Side-chain changes in a minibinder against a bacterial DUF91 protein

The target was a bacterial DUF91 domain-containing protein, possibly a single domain of the full chain. Its binding site was a largely hydrophobic surface of beta strands, bordered by loops bearing charged residues.

Target sequence: MFKLIYIDETGRDGVEYPTDIGYIDILAVDEEGNFVVFELKVSRGADRALGQILRYMGWVRKNIAKGRKVKGVIVAKNVDKRLEYAASMIPQVSLFEYKLDFKIKEVSLEE

Starting binder, 83 residues: NEKLEKLMLKLVIMLILIGASMGIEVEFDVSDDMDKESMIKMAEEKLDIPKKFVDSVKDKKIPEQIKQNLKHAEKYLEKLKKQ

Predicted starting complex, target first:
């Protein structure tokens, strides 16, 4: 499993990647060439996190992906049931909870 | 201090992604009460692992994108120190 932080044609990388609708926290490319949008939430606002990542995923799909798939990864400090229920309806979005000890656990791996 | 925590989380994820692209596992162990200076020192130590790996490869088989990502992580760490 290898993911690279995106680098665009001008040499700008995918950290705090600018769009006309805001900044994407992290934009990466997986080993199959598909885009992965990361949305990082350190505070509450679970319902807003999903809307935010979907807008960025839509932007990437229209402006960068050129037919490649776009996935979303929400990394949140506190995951409540509202976010879990909402994210479960969107297969392209994965939800990760981080603990204050910064151990990040990936629940499902592709290889 | 949500700004600092988010900056640290971005750096952690950047380092995990950079390490994974090189086959290196990077792990962080940060407590809730760790002060800013301790978090910065941990990030410096974790950034040093992939840096030393890149320096040790004489035939330069490391893709340029990985090297660019690593340089950006260094600059981001410097930004974090100035907070």
């Amino acid at each position: 499993m290898f993911k690279l932080i995106y680098i665009d044609e001008t040499g700008r990388d995918g950290v705090e990647y600018p769009t006309d609708i805001g900044y994407i926290d992290i934009l990466a490319v997986d080993e199959e060439g598909n885009f992965v949008v990361f949305e990082l939430k350190v505070s509450r606002g679970a319902d807003r996190a999903l809307g935010q990542i979907l807008r960025y995923m839509g932007w990437v799909r229209k402006n960068i992906a050129k037919g490649r798939k776009v996935k979303g990864v929400i990394v949140a400090k506190n995951v409540d049931k509202r976010l879990e229920y909402a994210a479960s309806m969107i297969p392209q979005v994965s939800l990760f909870e981080y603990k204050l000890d910064f151990k990040i656990k990936e629940v499902s791996l592709e290889e | 201090n949500e700004k600092l925590e988010k900056l640290m989380l971005k750096l952690v994820i950047m380092l995990i992604l950079i390490g994974a692209s090189m086959g290196i596992e990077v792990e962080f162990d940060v407590s809730d009460d760790m002060d800013k200076e301790s978090m910065i020192k941990m990030a410096e130590e974790k950034l040093d692992i992939p840096k030393k790996f890149v320096d040790s490869v004489k035939d330069k088989k490391i893709p340029e994108q990985i090297k660019q990502n690593l340089k950006h992580a260094e600059k981001y760490l410097e930004k974090l120190k100035k907070q």

All structures and binding changes described here were computed, and none was confirmed by measurement.

In the starting model, the binder's first helix lay across the target's Ile26, Phe38, Leu40 and Tyr98. A binder loop ran beside the target's Leu100 and Asp101, and the third helix covered the target's Leu4, Ile5 and Ile7. Each step changed the current lead, the best design up to that point.

In step 1, the predicted effect of p.Ile62Leu on binding was neutral. Neither isomer made steady contact with the target from this loop position, although binder Ser21 lost its contact with target Leu4. The change was not kept.

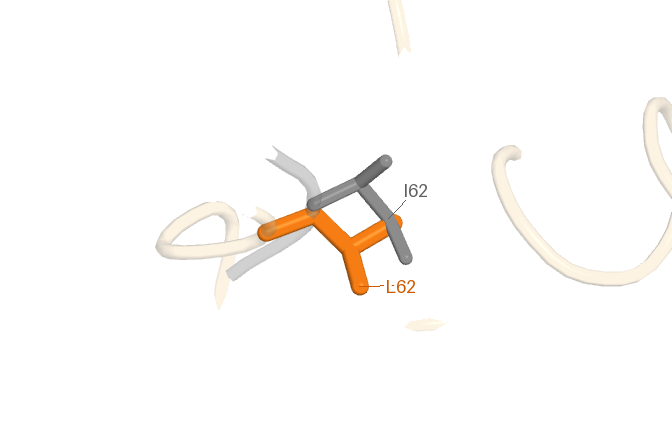
The p.Ile62Leu change, with the old side chain gray and the new one orange; target residues, blue in the close-ups, are too distant to appear here. In every panel, a dashed line is a polar contact in that particular model; the description keeps to bonds found in a majority of the models.

Engineered into the current lead in step 2, p.Ser21Ala was predicted to tighten binding. Serine, in the first helix, had rested against target Leu4, whereas alanine reached both Leu4 and Phe2. Binder Lys10 and Asn69 also gained contacts with target Ile26 and Leu4, respectively. Alanine favors helices and has no hydroxyl to bury, which probably suited this nonpolar patch. The change was carried forward.

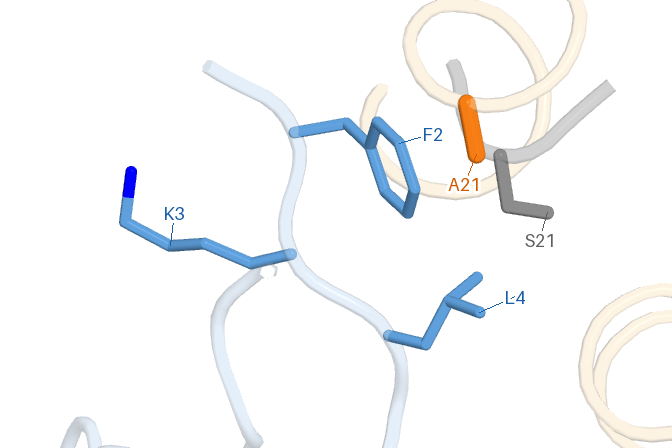
The p.Ser21Ala change beside target Phe2, Lys3 and Leu4.

The p.Ser31Thr mutant of step 3 was expected to bind much as the current lead did. Serine in this loop only grazed target Leu100 and Asp101, and threonine grazed Asp101, so the extra methyl group apparently found little to cover. Serine stayed.

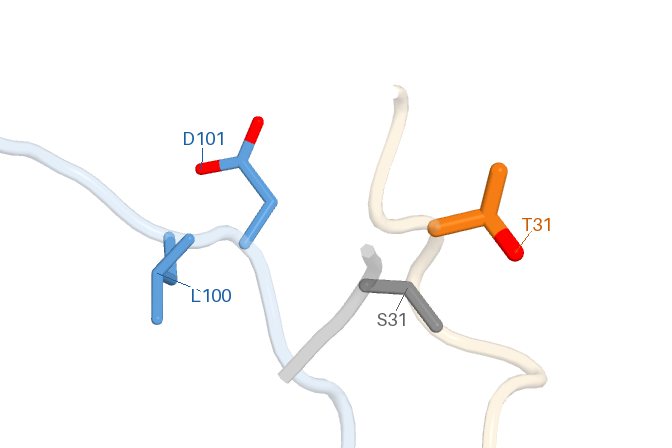
The p.Ser31Thr change near target Leu100 and Asp101.

In step 4, the sequence containing p.Tyr76Gln bound more tightly in the prediction and became the current lead. Tyrosine, in the third helix, had lain against target Val15 and hydrogen-bonded to Glu16, while glutamine merely brushed Val15. The contacts did not explain the gain.

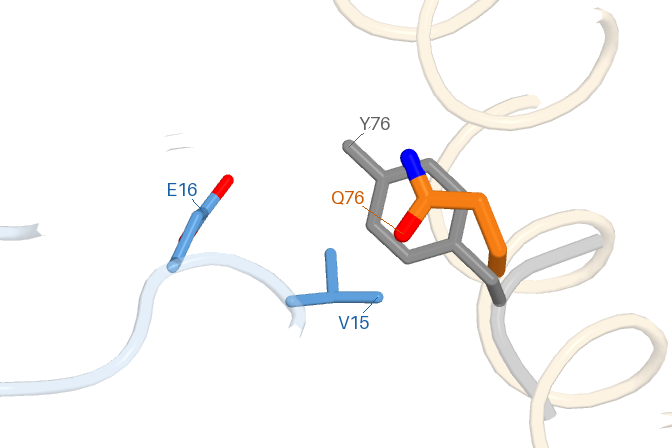
The p.Tyr76Gln change near target Val15 and Glu16.

In step 5, the p.Phe28Ser variant's modelled grip was far looser than before, and it was discarded. Phenylalanine had only skimmed target Phe102, yet with serine the binder could not be placed reliably on the target. The aromatic ring may have supported the binder's own fold or held its loop in position.

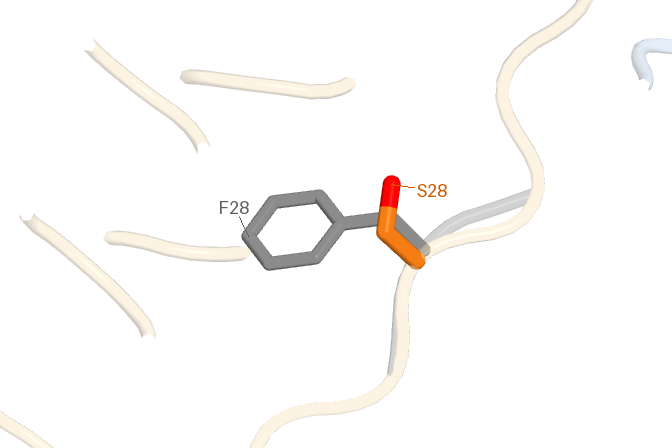
The p.Phe28Ser change, with no target residue near enough to be drawn.

In step 6, the computed effect of p.Leu17Ser was detrimental. Leucine, in the first helix, had nestled against target Lys3 and Phe38. Serine gave up that packing for a hydrogen bond to the Lys3 backbone, which seemed a poor return for the lost hydrophobic surface. Leucine was retained.

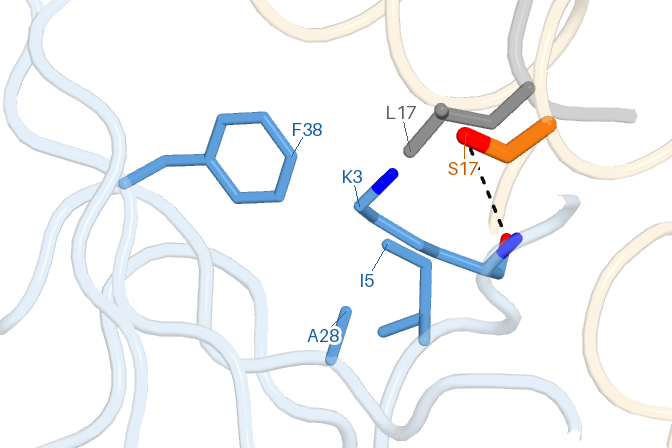
The p.Leu17Ser change among target Lys3, Ile5, Ala28 and Phe38.

Engineered together in step 7, p.Ile13Val, p.Asp29Tyr, p.Gln65Trp and p.Asn69Val were predicted to loosen binding greatly. Val13 kept isoleucine's contacts with target Ile26, Phe38 and Leu40. In the loop, Tyr29 hydrogen-bonded to target Lys103, where aspartate had no steady partner. In the third helix, Trp65 spread over target Leu4, Ile5 and Ile7, where glutamine had just brushed Leu4. Val69 still touched target Ile5 but lacked asparagine's hydrogen bond to that backbone and its contact with Leu4. Binder Leu17 also lost target Phe38. The missing bond or the bulky tryptophan might have unsettled the fit, but no single change could be blamed. The set was dropped.

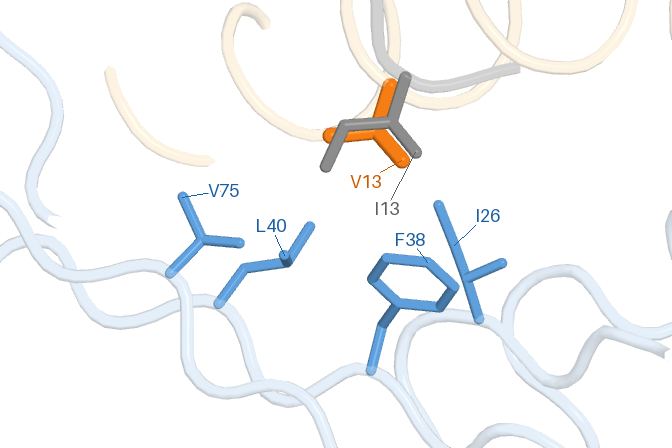
The p.Ile13Val change beside target Ile26, Phe38, Leu40 and Val75.

The p.Gln68Lys mutant of step 8 was expected to bind about as avidly as the current lead. Both side chains leaned on target Ile7 from the third helix, presumably through their aliphatic stems, leaving the tip unimportant. Glutamine stayed.

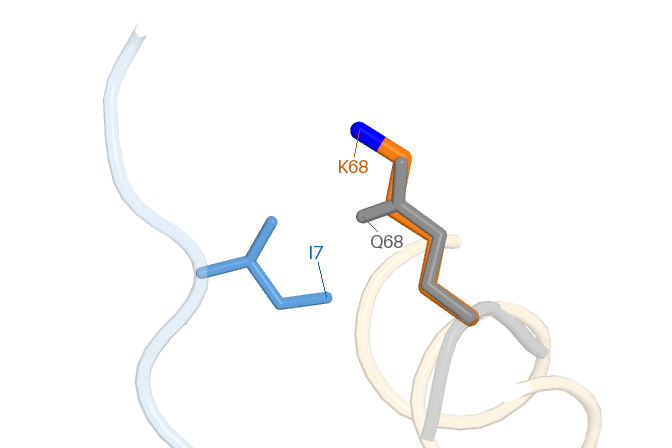
The p.Gln68Lys change next to target Ile7.

In step 9, the sequence containing p.His72Ile was computed to bind more tightly. Histidine, in the third helix, had touched target Ile7 and hydrogen-bonded to Asp13. Isoleucine lost the bond but kept both neighbors and also reached target Ile5. The added nonpolar packing probably outweighed a polar bond for which water could compete. This variant became the current lead.

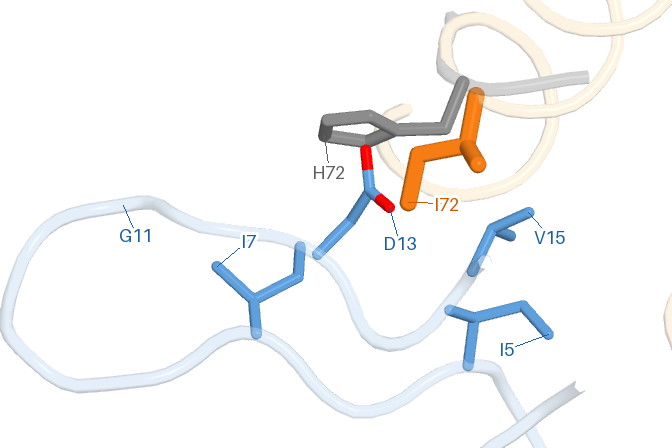
The p.His72Ile change among target Ile5, Ile7, Asp13 and Val15.

In step 10, with p.Ile13Val alone, the predicted grip was no tighter or looser than before. The shorter side chain lost target Val75 but still covered Ile26, Phe38 and Leu40 from the first helix. This suggested that valine by itself had not caused the loss in step 7. The lead was unchanged.

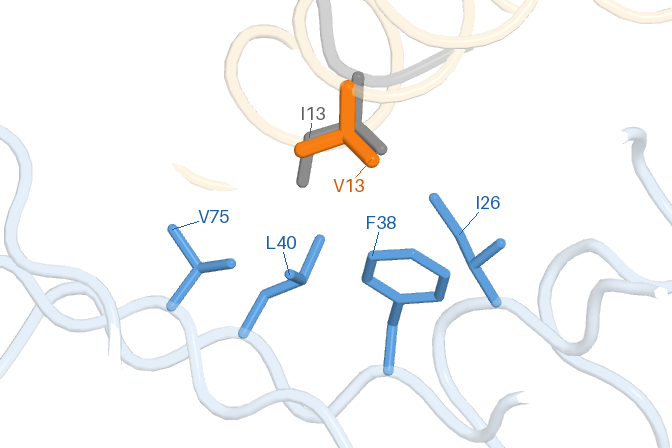
The p.Ile13Val change facing target Ile26, Phe38, Leu40 and Val75.

Step 11 introduced p.Ser31Thr into the current lead, and its predicted effect was neutral. Both residues made only glancing contact with target Leu100 and Asp101, as befitted a peripheral position. It was not adopted.

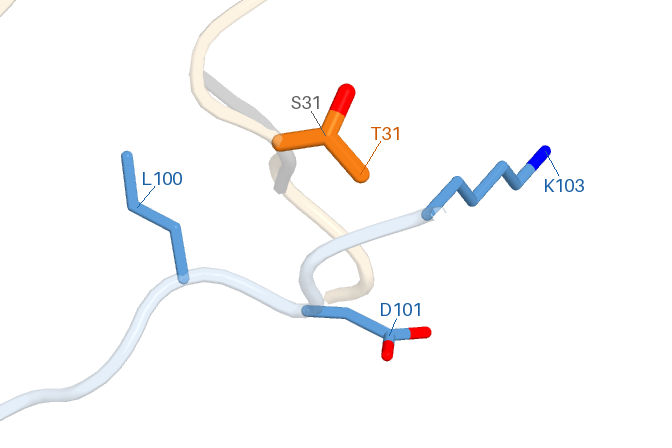
The p.Ser31Thr change near target Leu100, Asp101 and Lys103.

Engineered in step 12, p.Asp32Glu was predicted to preserve binding. Aspartate in this loop had formed a salt bridge with target Lys77 and touched Leu100, whereas glutamate only skimmed Asp101 and Phe102. The bridge therefore seemed dispensable. The lead stayed as it was.

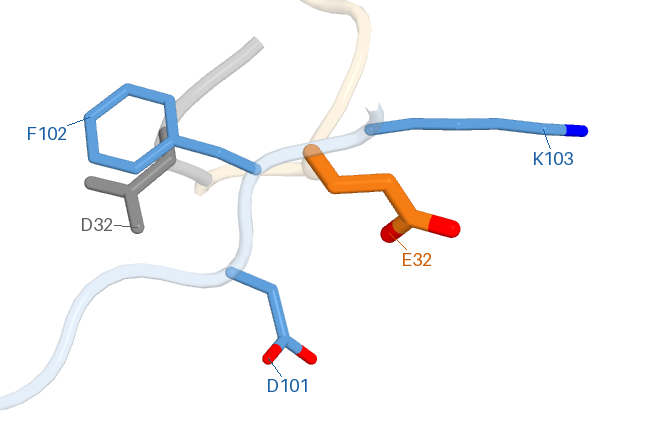
The p.Asp32Glu change near target Asp101, Phe102 and Lys103, with the old binder laid onto the new pose.

The step 13 mutant, carrying p.Ile13Leu, p.Ser31Ala, p.Asn69Asp and p.Lys79Arg, was expected to bind far less avidly and was set aside. Leu13 kept target Ile26 and Phe38 but lost Leu40 and Val75. Asp69 retained the hydrogen bond to target Ile5, but both it and binder Ala21 lost contact with Leu4. Ala31 and the third helix's Arg79 remained marginal, like their predecessors. A charge beside hydrophobic residues, or leucine's different branching, could have been costly, but neither was tested alone.

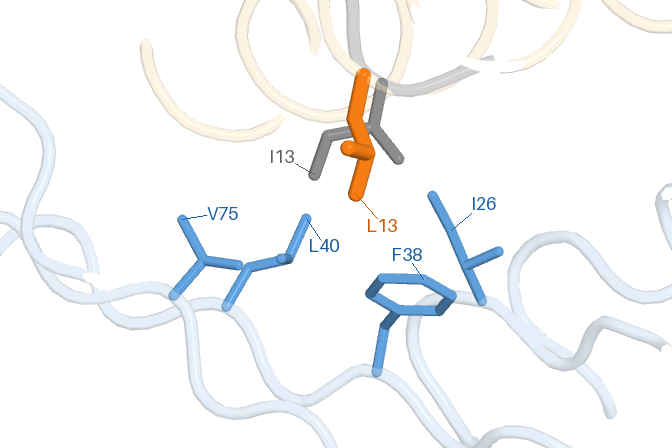
The p.Ile13Leu change beside target Ile26, Phe38, Leu40 and Val75.

In step 14, the sequence containing p.Glu2Phe bound with essentially unchanged tightness in the model. At the start of the first helix, glutamate had hydrogen-bonded to target Ser43, and phenylalanine simply rested against it. This polar edge probably offered the ring little burial. Glutamate was retained.

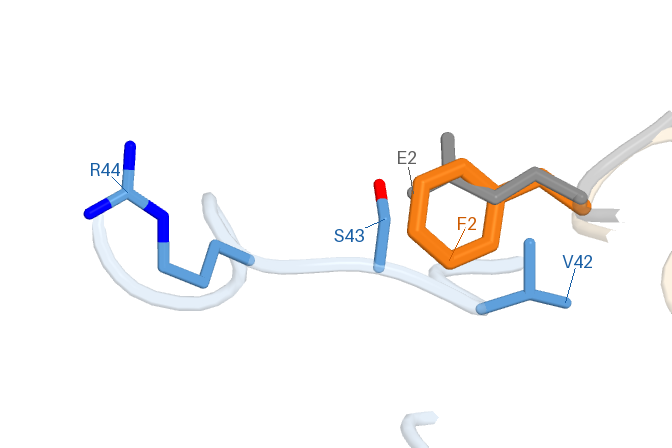
The p.Glu2Phe change near target Val42, Ser43 and Arg44.

In step 15, with p.Glu5Lys, p.Ser31Asn, p.Asp32Thr and p.Ile72Leu combined, the computed grip was about the same as before. Lys5, in the first helix, kept target Val42 but lost glutamate's salt bridge to Lys77, hydrogen bond to Tyr98 and contact with Leu100. Thr32 also gave up a bridge to Lys77 while still touching Leu100, and Asn31 stayed peripheral. Leu72 held target Ile5 and Asp13 but not Ile7. The bridges again appeared nonessential, although opposing effects could have cancelled. None of these changes was kept.

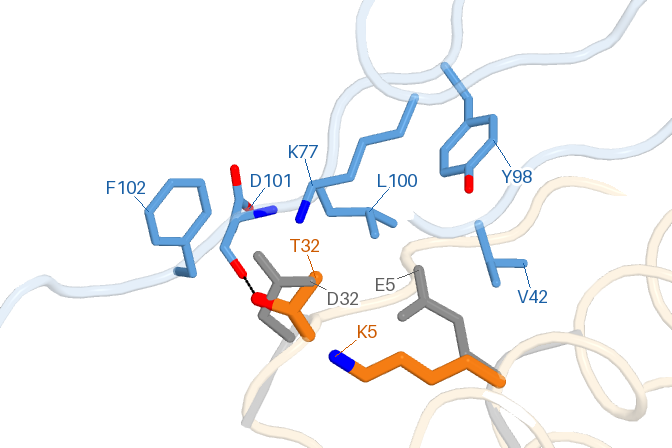
The p.Glu5Lys and p.Asp32Thr changes near target Val42, Lys77, Tyr98 and Leu100.

Step 16 combined p.Ile13Val, p.Val26Ile, p.Val30Ile and p.Asp32Glu, and the predicted effect was favorable. Val13 retained target Ile26 and Phe38 but lost Leu40 and Val75. Loop position 26 had no steady target contact before or after. Ile30 touched target Leu100 as valine had, and Glu32 kept both Leu100 and the bridge to Lys77. Each of these two also gained a backbone-to-backbone hydrogen bond with target Asp101. Since the changes at 13 and 32 had been neutral singly, the new isoleucines may have helped seat the loop, though the credit could not be assigned. All four were kept.

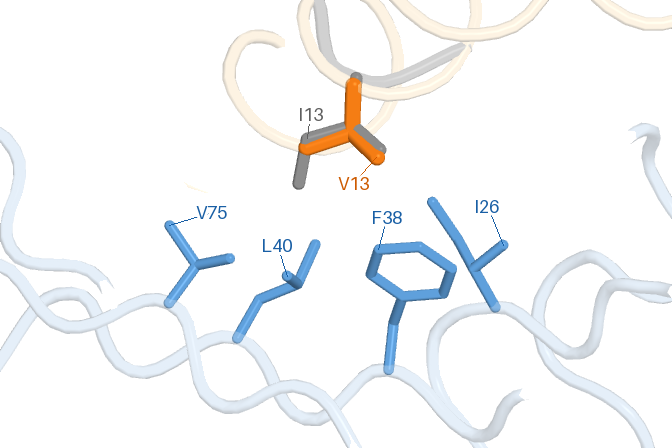
The p.Ile13Val change against target Ile26, Phe38, Leu40 and Val75.

That variant was the best design overall, with a confidently modelled interface and far better predicted binding than the starting binder. It carried p.Ile13Val, p.Ser21Ala, p.Val26Ile, p.Val30Ile, p.Asp32Glu, p.His72Ile and p.Tyr76Gln.

Final binder: NEKLEKLMLKLVVMLILIGAAMGIEIEFDISEDMDKESMIKMAEEKLDIPKKFVDSVKDKKIPEQIKQNLKIAEKQLEKLKKQ

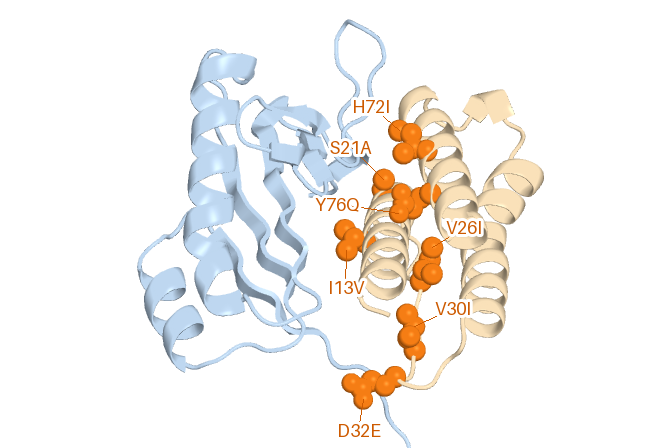
The whole final complex, with the target pale blue, the binder pale orange and the side chains that differ from the start as orange spheres.

For this target, the predictions favored nonpolar side chains over its hydrophobic surface: isoleucine or valine at binder position 13 against target Ile26 and Phe38, leucine at 17 against Phe38, alanine at 21 against Phe2 and Leu4, and isoleucine at 72 against Ile5 and Ile7. They also favored glutamine over tyrosine at 76, and a loop with Ile30 and Glu32 bonded to the backbone of target Asp101. Binder Lys6, Leu9, Lys10 and Met14 contributed contacts but were never varied, while positions 2, 31, 62 and 68 tolerated the changes tried. The predictions argued against serine in place of binder Leu17 or Phe28 and, less certainly, against replacing Asn69, which bonded to the backbone of target Ile5 and was altered in both combinations that fared far worse.